A phenylalanine projects from a helix of ZapA, the cell division protein from Thermosipho, near the exposed edge of a β-strand. Our 92-residue minibinder pairs a strand with that edge and lays two helices along the target's helical surface. Nothing here comes from measurement: every structure and outcome is a prediction.

The target: MVKKKLEFNGKRFIVESDVEHEVLDYIEKRLYELNKKYETLSSLDERFLAILCELVEREFDYLREISKLSEKIKNLEAPNENRSV

The starting binder: DDDDDDVDDDDIVIRFKFPLKGLKGKGGGKLLKPFAKILFIIKFILEIMMAALDNDDDDDDDADELRELFKKRLQILDEILGLLAEILKKLN

Co-folded model of the target and the binder:
């Protein structure tokens, strides 16, 4: 388990995870970038909602790519499909 | 022996396990694991934000609705990560 201290929104977080340190560093960077992007929104609710919407948009983009790959993998999982030239 | 050291009022402790840890994926699976890491990062960020909301709120009912939106997104991400783990096990 890797341990990292993060600061987000004036609070300290102690994060423990089995991912590499580089992943936690990326998450810290991403949190900083998202806060910076929406810092003009003075309401916590408005800022967090805007961040949620951005992350959901990213989620949909990745879900589309996963669906394409899942279909391709499902075709590979169907044995006895003999495709010799 | 005092347990106060384990509970720090100023610190929020969160633990995350990557559900595809140790699954390497071959062929098409190599392409899936980076997407799973990105979705895990999104889940991680949402959990940190929800923990910040839980520590803070009381001022209005809008925070409760926002918390529910975060919770729904986390559930969806958990299901997707579970499906990806199953696919990678088959390809491994």
């Amino acid at each position: 388990m890797v341990k990292k201290k993060l600061e987000f929104n004036g609070k300290r977080f102690i994060v423990e995870s089995d991912v590499e340190h580089e992943v936690l560093d990326y998450i810290e960077k991403r949190l900083y970038e998202l806060n910076k992007k929406y810092e003009t929104l003075s309401s916590l609710d408005e800022r967090f909602l805007a961040i949620l919407c951005e992350l959901v948009e990213r989620e949909f983009d990745y879900l589309r790519e996963i669906s394409k790959l899942s279909e391709k993998i499902k075709n590979l999982e169907a044995p006895n499909e003999n495709r010799s030239v | 022996d005092d347990d106060d050291d384990d509970v720090d009022d100023d610190d929020i402790v969160i633990r995350f396990k990557f559900p595809l840890k140790g699954l390497k994926g071959k062929g098409g699976g190599k392409l899936l694991k980076p997407f799973a890491k990105i979705l895990f990062i999104i889940k991680f960020i949402l959990e940190i934000m929800m923990a910040a909301l839980d520590n803070d709120d009381d001022d209005d009912d809008d925070a409760d609705e926002l918390r529910e939106l975060f919770k729904k997104r986390l559930q969806i991400l958990d299901e997707i990560l579970g499906l990806l783990a199953e696919i990678l096990k088959k390809l491994n």

Substitutions are always in the binder, and each design is built on and compared with the incumbent, the best so far.

Q: How is predicted binding affected by R15->E, F40->L and A63->K?

A: It isn't, really, so the starting binder stays. Strand position 15 trades a salt bridge with target E16 for a like-charge pairing, while leucine 40 in the first helix scarcely reaches target V19. Lysine 63 only grazes target L44 and D45. That salt bridge seems dispensable.

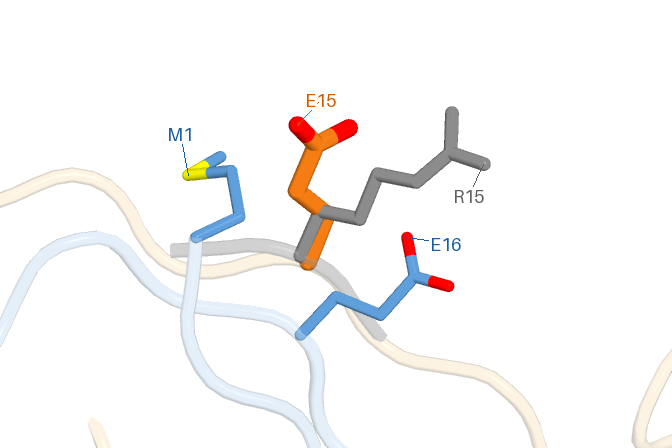
Binder R15->E beside target M1 and E16, with the old side chain gray, the new one orange and target residues blue. Dashes in these pictures mark polar contacts in a single prediction; a bond that most other predictions lack is treated as absent in the text.

Q: What do I38->L, L39->I and F44->I do to binding?

A: They enhance predicted binding, and this design becomes the incumbent. Along the first helix, position 38 still meets target Y62, position 39 shifts from target I66 to Y62, and position 44 keeps target I27 but gives up V15 and L24. Branched aliphatic side chains may fit better here, though no single substitution can take the credit.

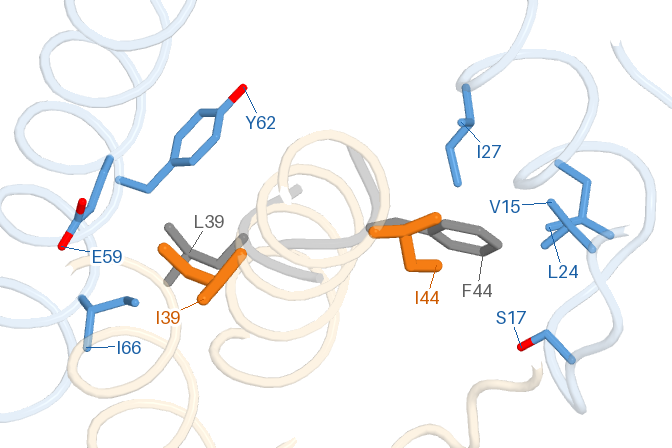
Binder L39->I and F44->I with target V15, L24, I27, E59, Y62 and I66.

Q: Do L38->Y, I45->V and L91->F weaken or strengthen the grip?

A: They weaken the modelled grip and are dropped. The new aromatics keep their predecessors' partners, target Y62 and I73. Valine 45, a carbon shorter than isoleucine, retains target L31 but loses R30 and L55, suggesting a gap midway along the first helix.

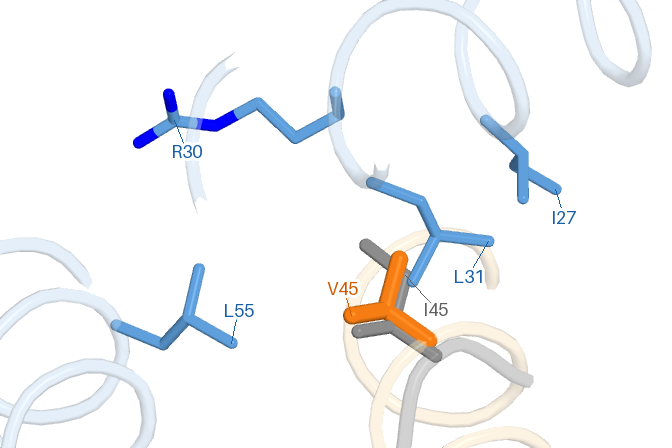
Binder I45->V among target I27, R30, L31 and L55.

Q: Is the design with D3->E, K21->Y and R73->F worth pursuing?

A: No, it is predicted to bind worse. Loop position 21 loses its hydrogen bond to the backbone of target D18. In the second helix, phenylalanine 73 still covers target L52 and V56 but cannot form a salt bridge with E59. Position 3 has no lasting contact. Some first-helix packing also disappears, so the cause is uncertain.

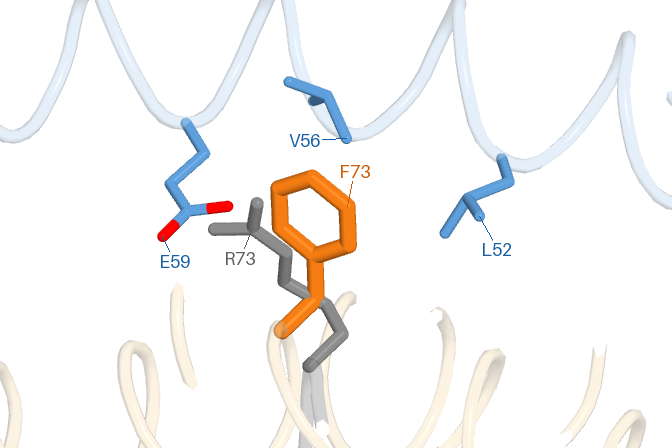
Binder R73->F beside target L52, V56 and E59.

Q: True or false: D11->N, K17->N and L32->D would boost affinity?

A: False; predicted affinity goes down, and the incumbent stays. Neutral asparagine 11 forfeits the salt bridge to target R12, and position 17 remains peripheral. Aspartate 32 abandons target I66, L69 and I73, plausibly because a short, charged side chain is ill suited to that greasy patch.

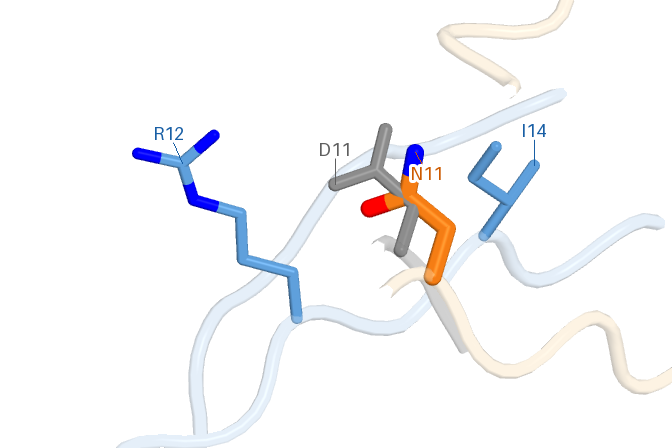
Binder D11->N beside target R12 and I14.

Q: How is binding affected by D1->N, A52->H and N92->Q?

A: Positively, by prediction, and all three carry forward. Neither chain end holds the target. Alanine 52, late in the first helix, touches target F8 and F48. Histidine reaches target K11, F13, L44 and F48, and hydrogen-bonds to the side chain and backbone of target N9. Filling this pocket is the likeliest explanation, although it is not tested alone.

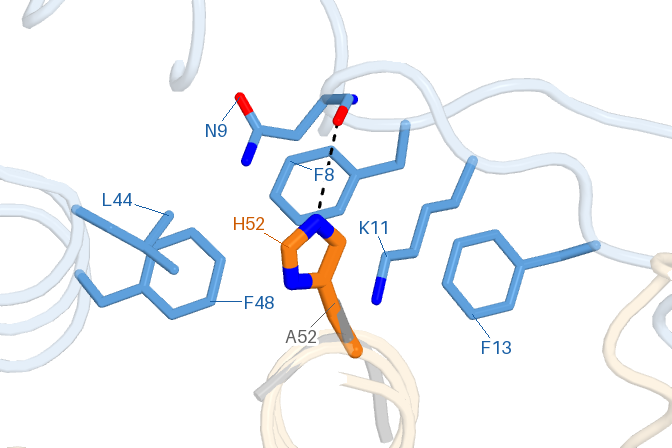
Binder A52->H among target F8, N9, K11, F13, L44 and F48.

Q: What do I14->L, F40->K and L69->R do to binding?

A: They greatly impair predicted binding and are discarded. Leucine 14 preserves the strand pairing but loses target F13. Lysine 40 largely lets go of target V19, and position 69 still only skirts target L49 and L52. Placing charges beside these nonpolar residues may be costly; the small contact changes alone hardly explain so large a drop.

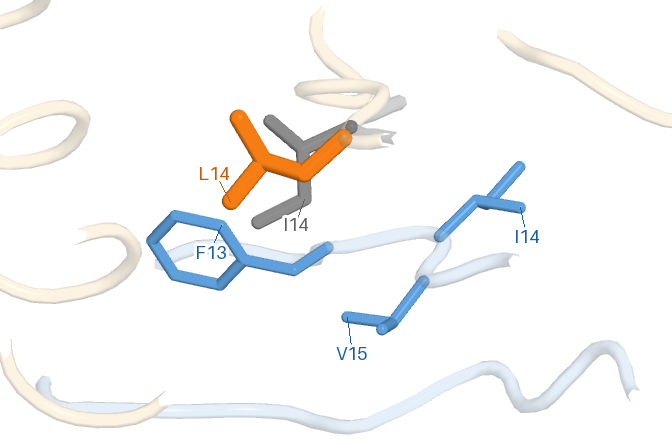
Binder I14->L beside target F13, I14 and V15.

Q: Do N55->R and I76->M weaken or strengthen the grip?

A: Neither; the computed grip is essentially unchanged, and the incumbent stands. Arginine 55 rests against target K11 without asparagine's hydrogen bond, and position 76 loses a glancing touch on target E59. Neither interaction appears decisive.

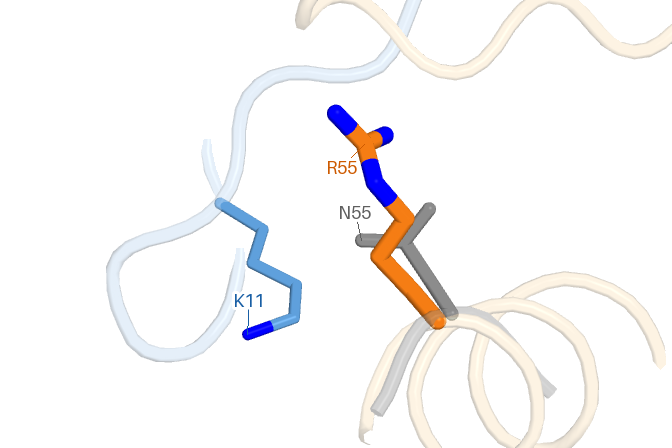
Binder N55->R beside target K11.

Q: Is the design with D60->Q and D62->I worth pursuing?

A: Not for binding; the prediction is about level. Both substitutions remove negative charge near target D45, and isoleucine 62 settles against it. However, binder D56 loses its salt bridge to target K11, perhaps offsetting any relief.

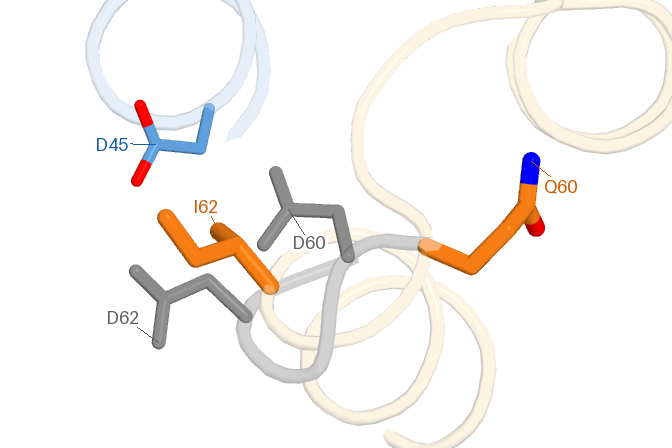
Binder D62->I and D60->Q near target D45.

Q: True or false: L31->E, D62->E and L66->I would boost affinity?

A: False; predicted affinity stays level, and none is kept. Glutamate 31 still lies against target L69, presumably through its methylene groups. Position 62 remains an acid near target D45, while isoleucine 66 keeps that partner but loses target F48 and L49. These positions seem fairly tolerant.

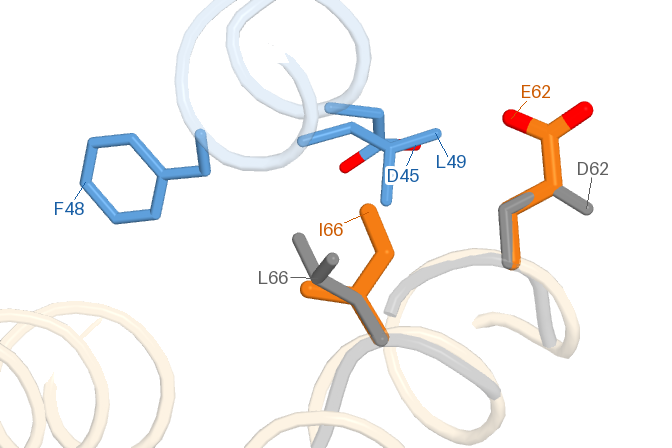
Binder L66->I and D62->E with target D45, F48 and L49.

Q: How is binding affected by F16->I and I44->K?

A: Very negatively, in the prediction, so the incumbent holds. Isoleucine 16 keeps its backbone hydrogen bonds but loses the ring's packing against target V15. Lysine 44 touches target V15 and I27, bringing a charge among hydrocarbons with no apparent partner. Either change could account for the drop.

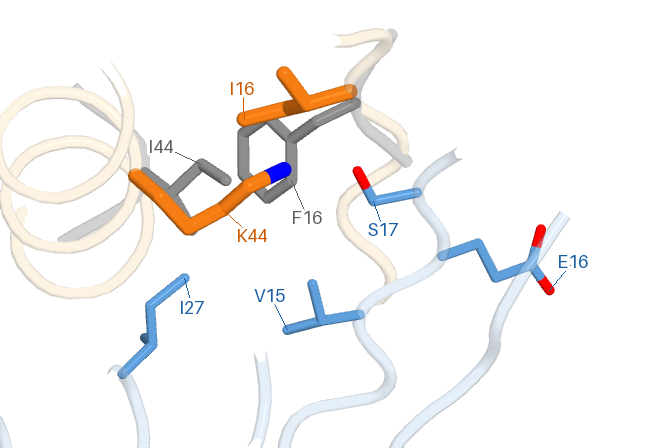
Binder F16->I and I44->K with target V15, E16, S17 and I27.

Q: What do V13->I, K21->Q and I80->L do to binding?

A: They leave predicted binding about the same and are not adopted. Positions 13 and 80 keep target I14 and L63, respectively. Glutamine 21 preserves the hydrogen bond to the backbone of target D18, so a neutral donor apparently serves in place of lysine.

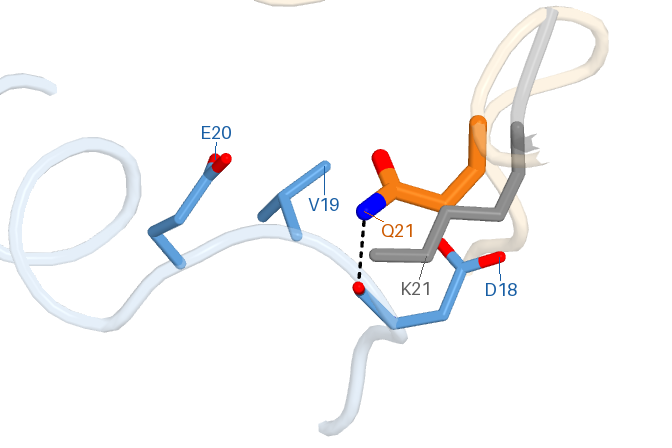
Binder K21->Q beside target D18, V19 and E20.

Q: Do G27->Y, M49->I and H52->Y weaken or strengthen the grip?

A: Neither, as modelled, and the incumbent remains. Loop position 27 stays off the target, and isoleucine 49 keeps target F8 and F48 but loses I51. Tyrosine 52 fills histidine's pocket without hydrogen-bonding to target N9, hinting that a ring's bulk matters more than those bonds.

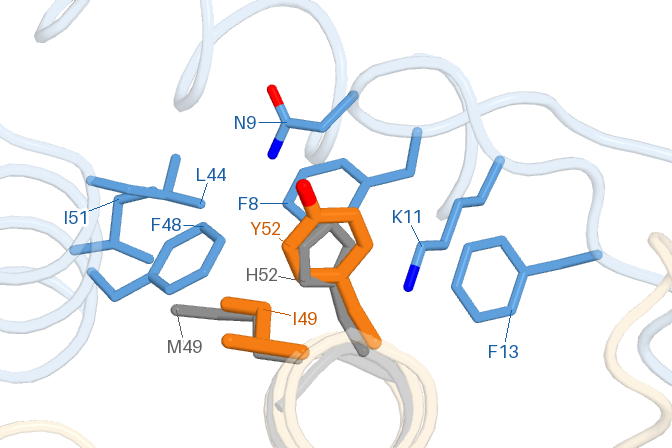
Binder H52->Y and M49->I among target F8, N9, K11, F13, L44, F48 and I51.

Q: Is the design with I14->V and R73->E worth pursuing?

A: Yes, it is predicted to bind better and becomes the incumbent. Valine 14, β-branched and well suited to a strand, keeps the backbone pairing and moves its packing from target F13 to V15. Glutamate 73 still meets target L52 and V56 but puts a like charge beside E59. The contacts don't readily explain the gain, though the former salt bridge is evidently not required.

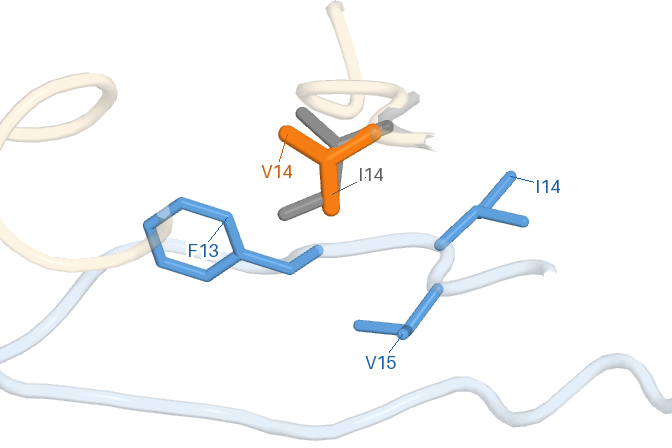
Binder I14->V beside target F13, I14 and V15.

Q: True or false: D5->I, D11->E and I45->M would boost affinity?

A: False; computed affinity stays level, so we keep the incumbent. Position 5 makes no lasting contact, and glutamate 11 switches its salt bridge from target R12 to K5. Methionine 45 holds target L31 and L55 while adding I27 and R30, yet the extra reach brings no evident benefit.

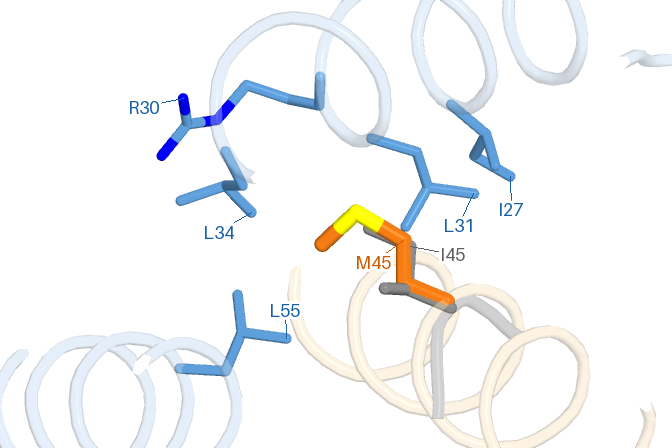
Binder I45->M among target I27, R30, L31, L34 and L55.

Q: How is predicted binding affected by D8->E, K17->S and L84->V?

A: Hardly at all, and they are left out. Position 8 still just brushes target R12, serine 17 draws back from target D18, and the smaller valine 84 still reaches target I66.

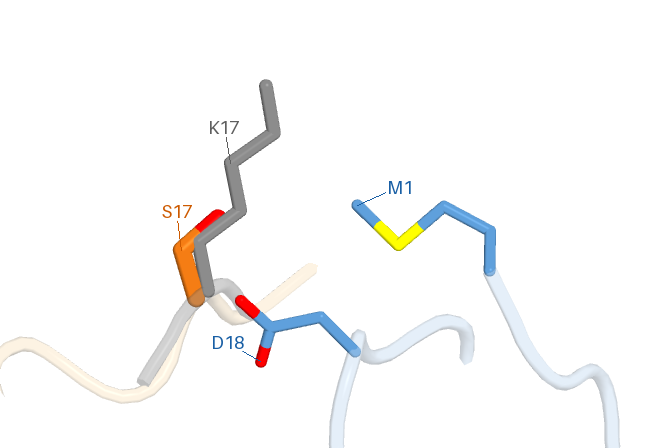
Binder K17->S beside target M1 and D18.

The best design overall carries D1->N, I14->V, I38->L, L39->I, F44->I, A52->H, R73->E and N92->Q. It is predicted to bind far better than the start, with a confidently modelled interface.

Its sequence: NDDDDDVDDDDIVVRFKFPLKGLKGKGGGKLLKPFAKLIFIIKIILEIMMAHLDNDDDDDDDADELRELFKKELQILDEILGLLAEILKKLQ

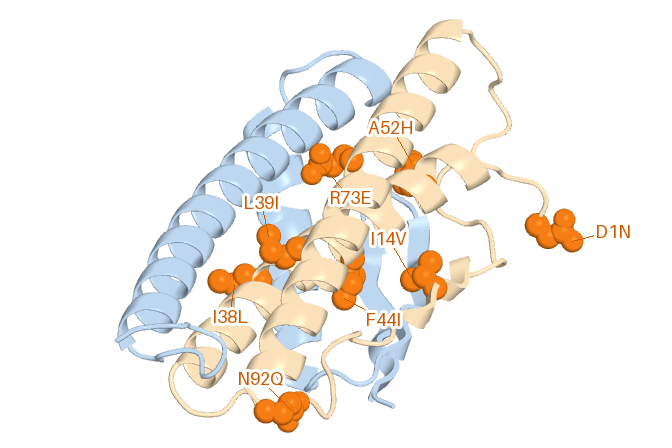
The whole final complex, with the target pale blue, the binder pale orange and side chains that differ from the start as orange spheres.

For this target, the predictions favor a binder strand whose backbone at 12, 14 and 16 pairs with target R12, I14 and E16, with valine at 14 and phenylalanine at 16 covering target V15. They favor a hydrophobic face along the first helix: leucine 32 and phenylalanine 35 against target I66 and L69, branched aliphatics at 38, 39 and 44, and enough length at 45 to span target L31 and L55. A ring at 52 suits the pocket beside target F48, while an acid at 11 and a hydrogen-bond donor at 21 supply polar contacts. The second helix adds nonpolar cover from target L52 to I73.

The designs predicted to fare worse warn against charge at binder positions 32, 40 and 44, and against shortening 45 or removing the ring at 16, although each warning rests on substitutions made together. Salt bridges from binder positions 15 and 73 appear optional; well-fitted nonpolar packing seems to count for more.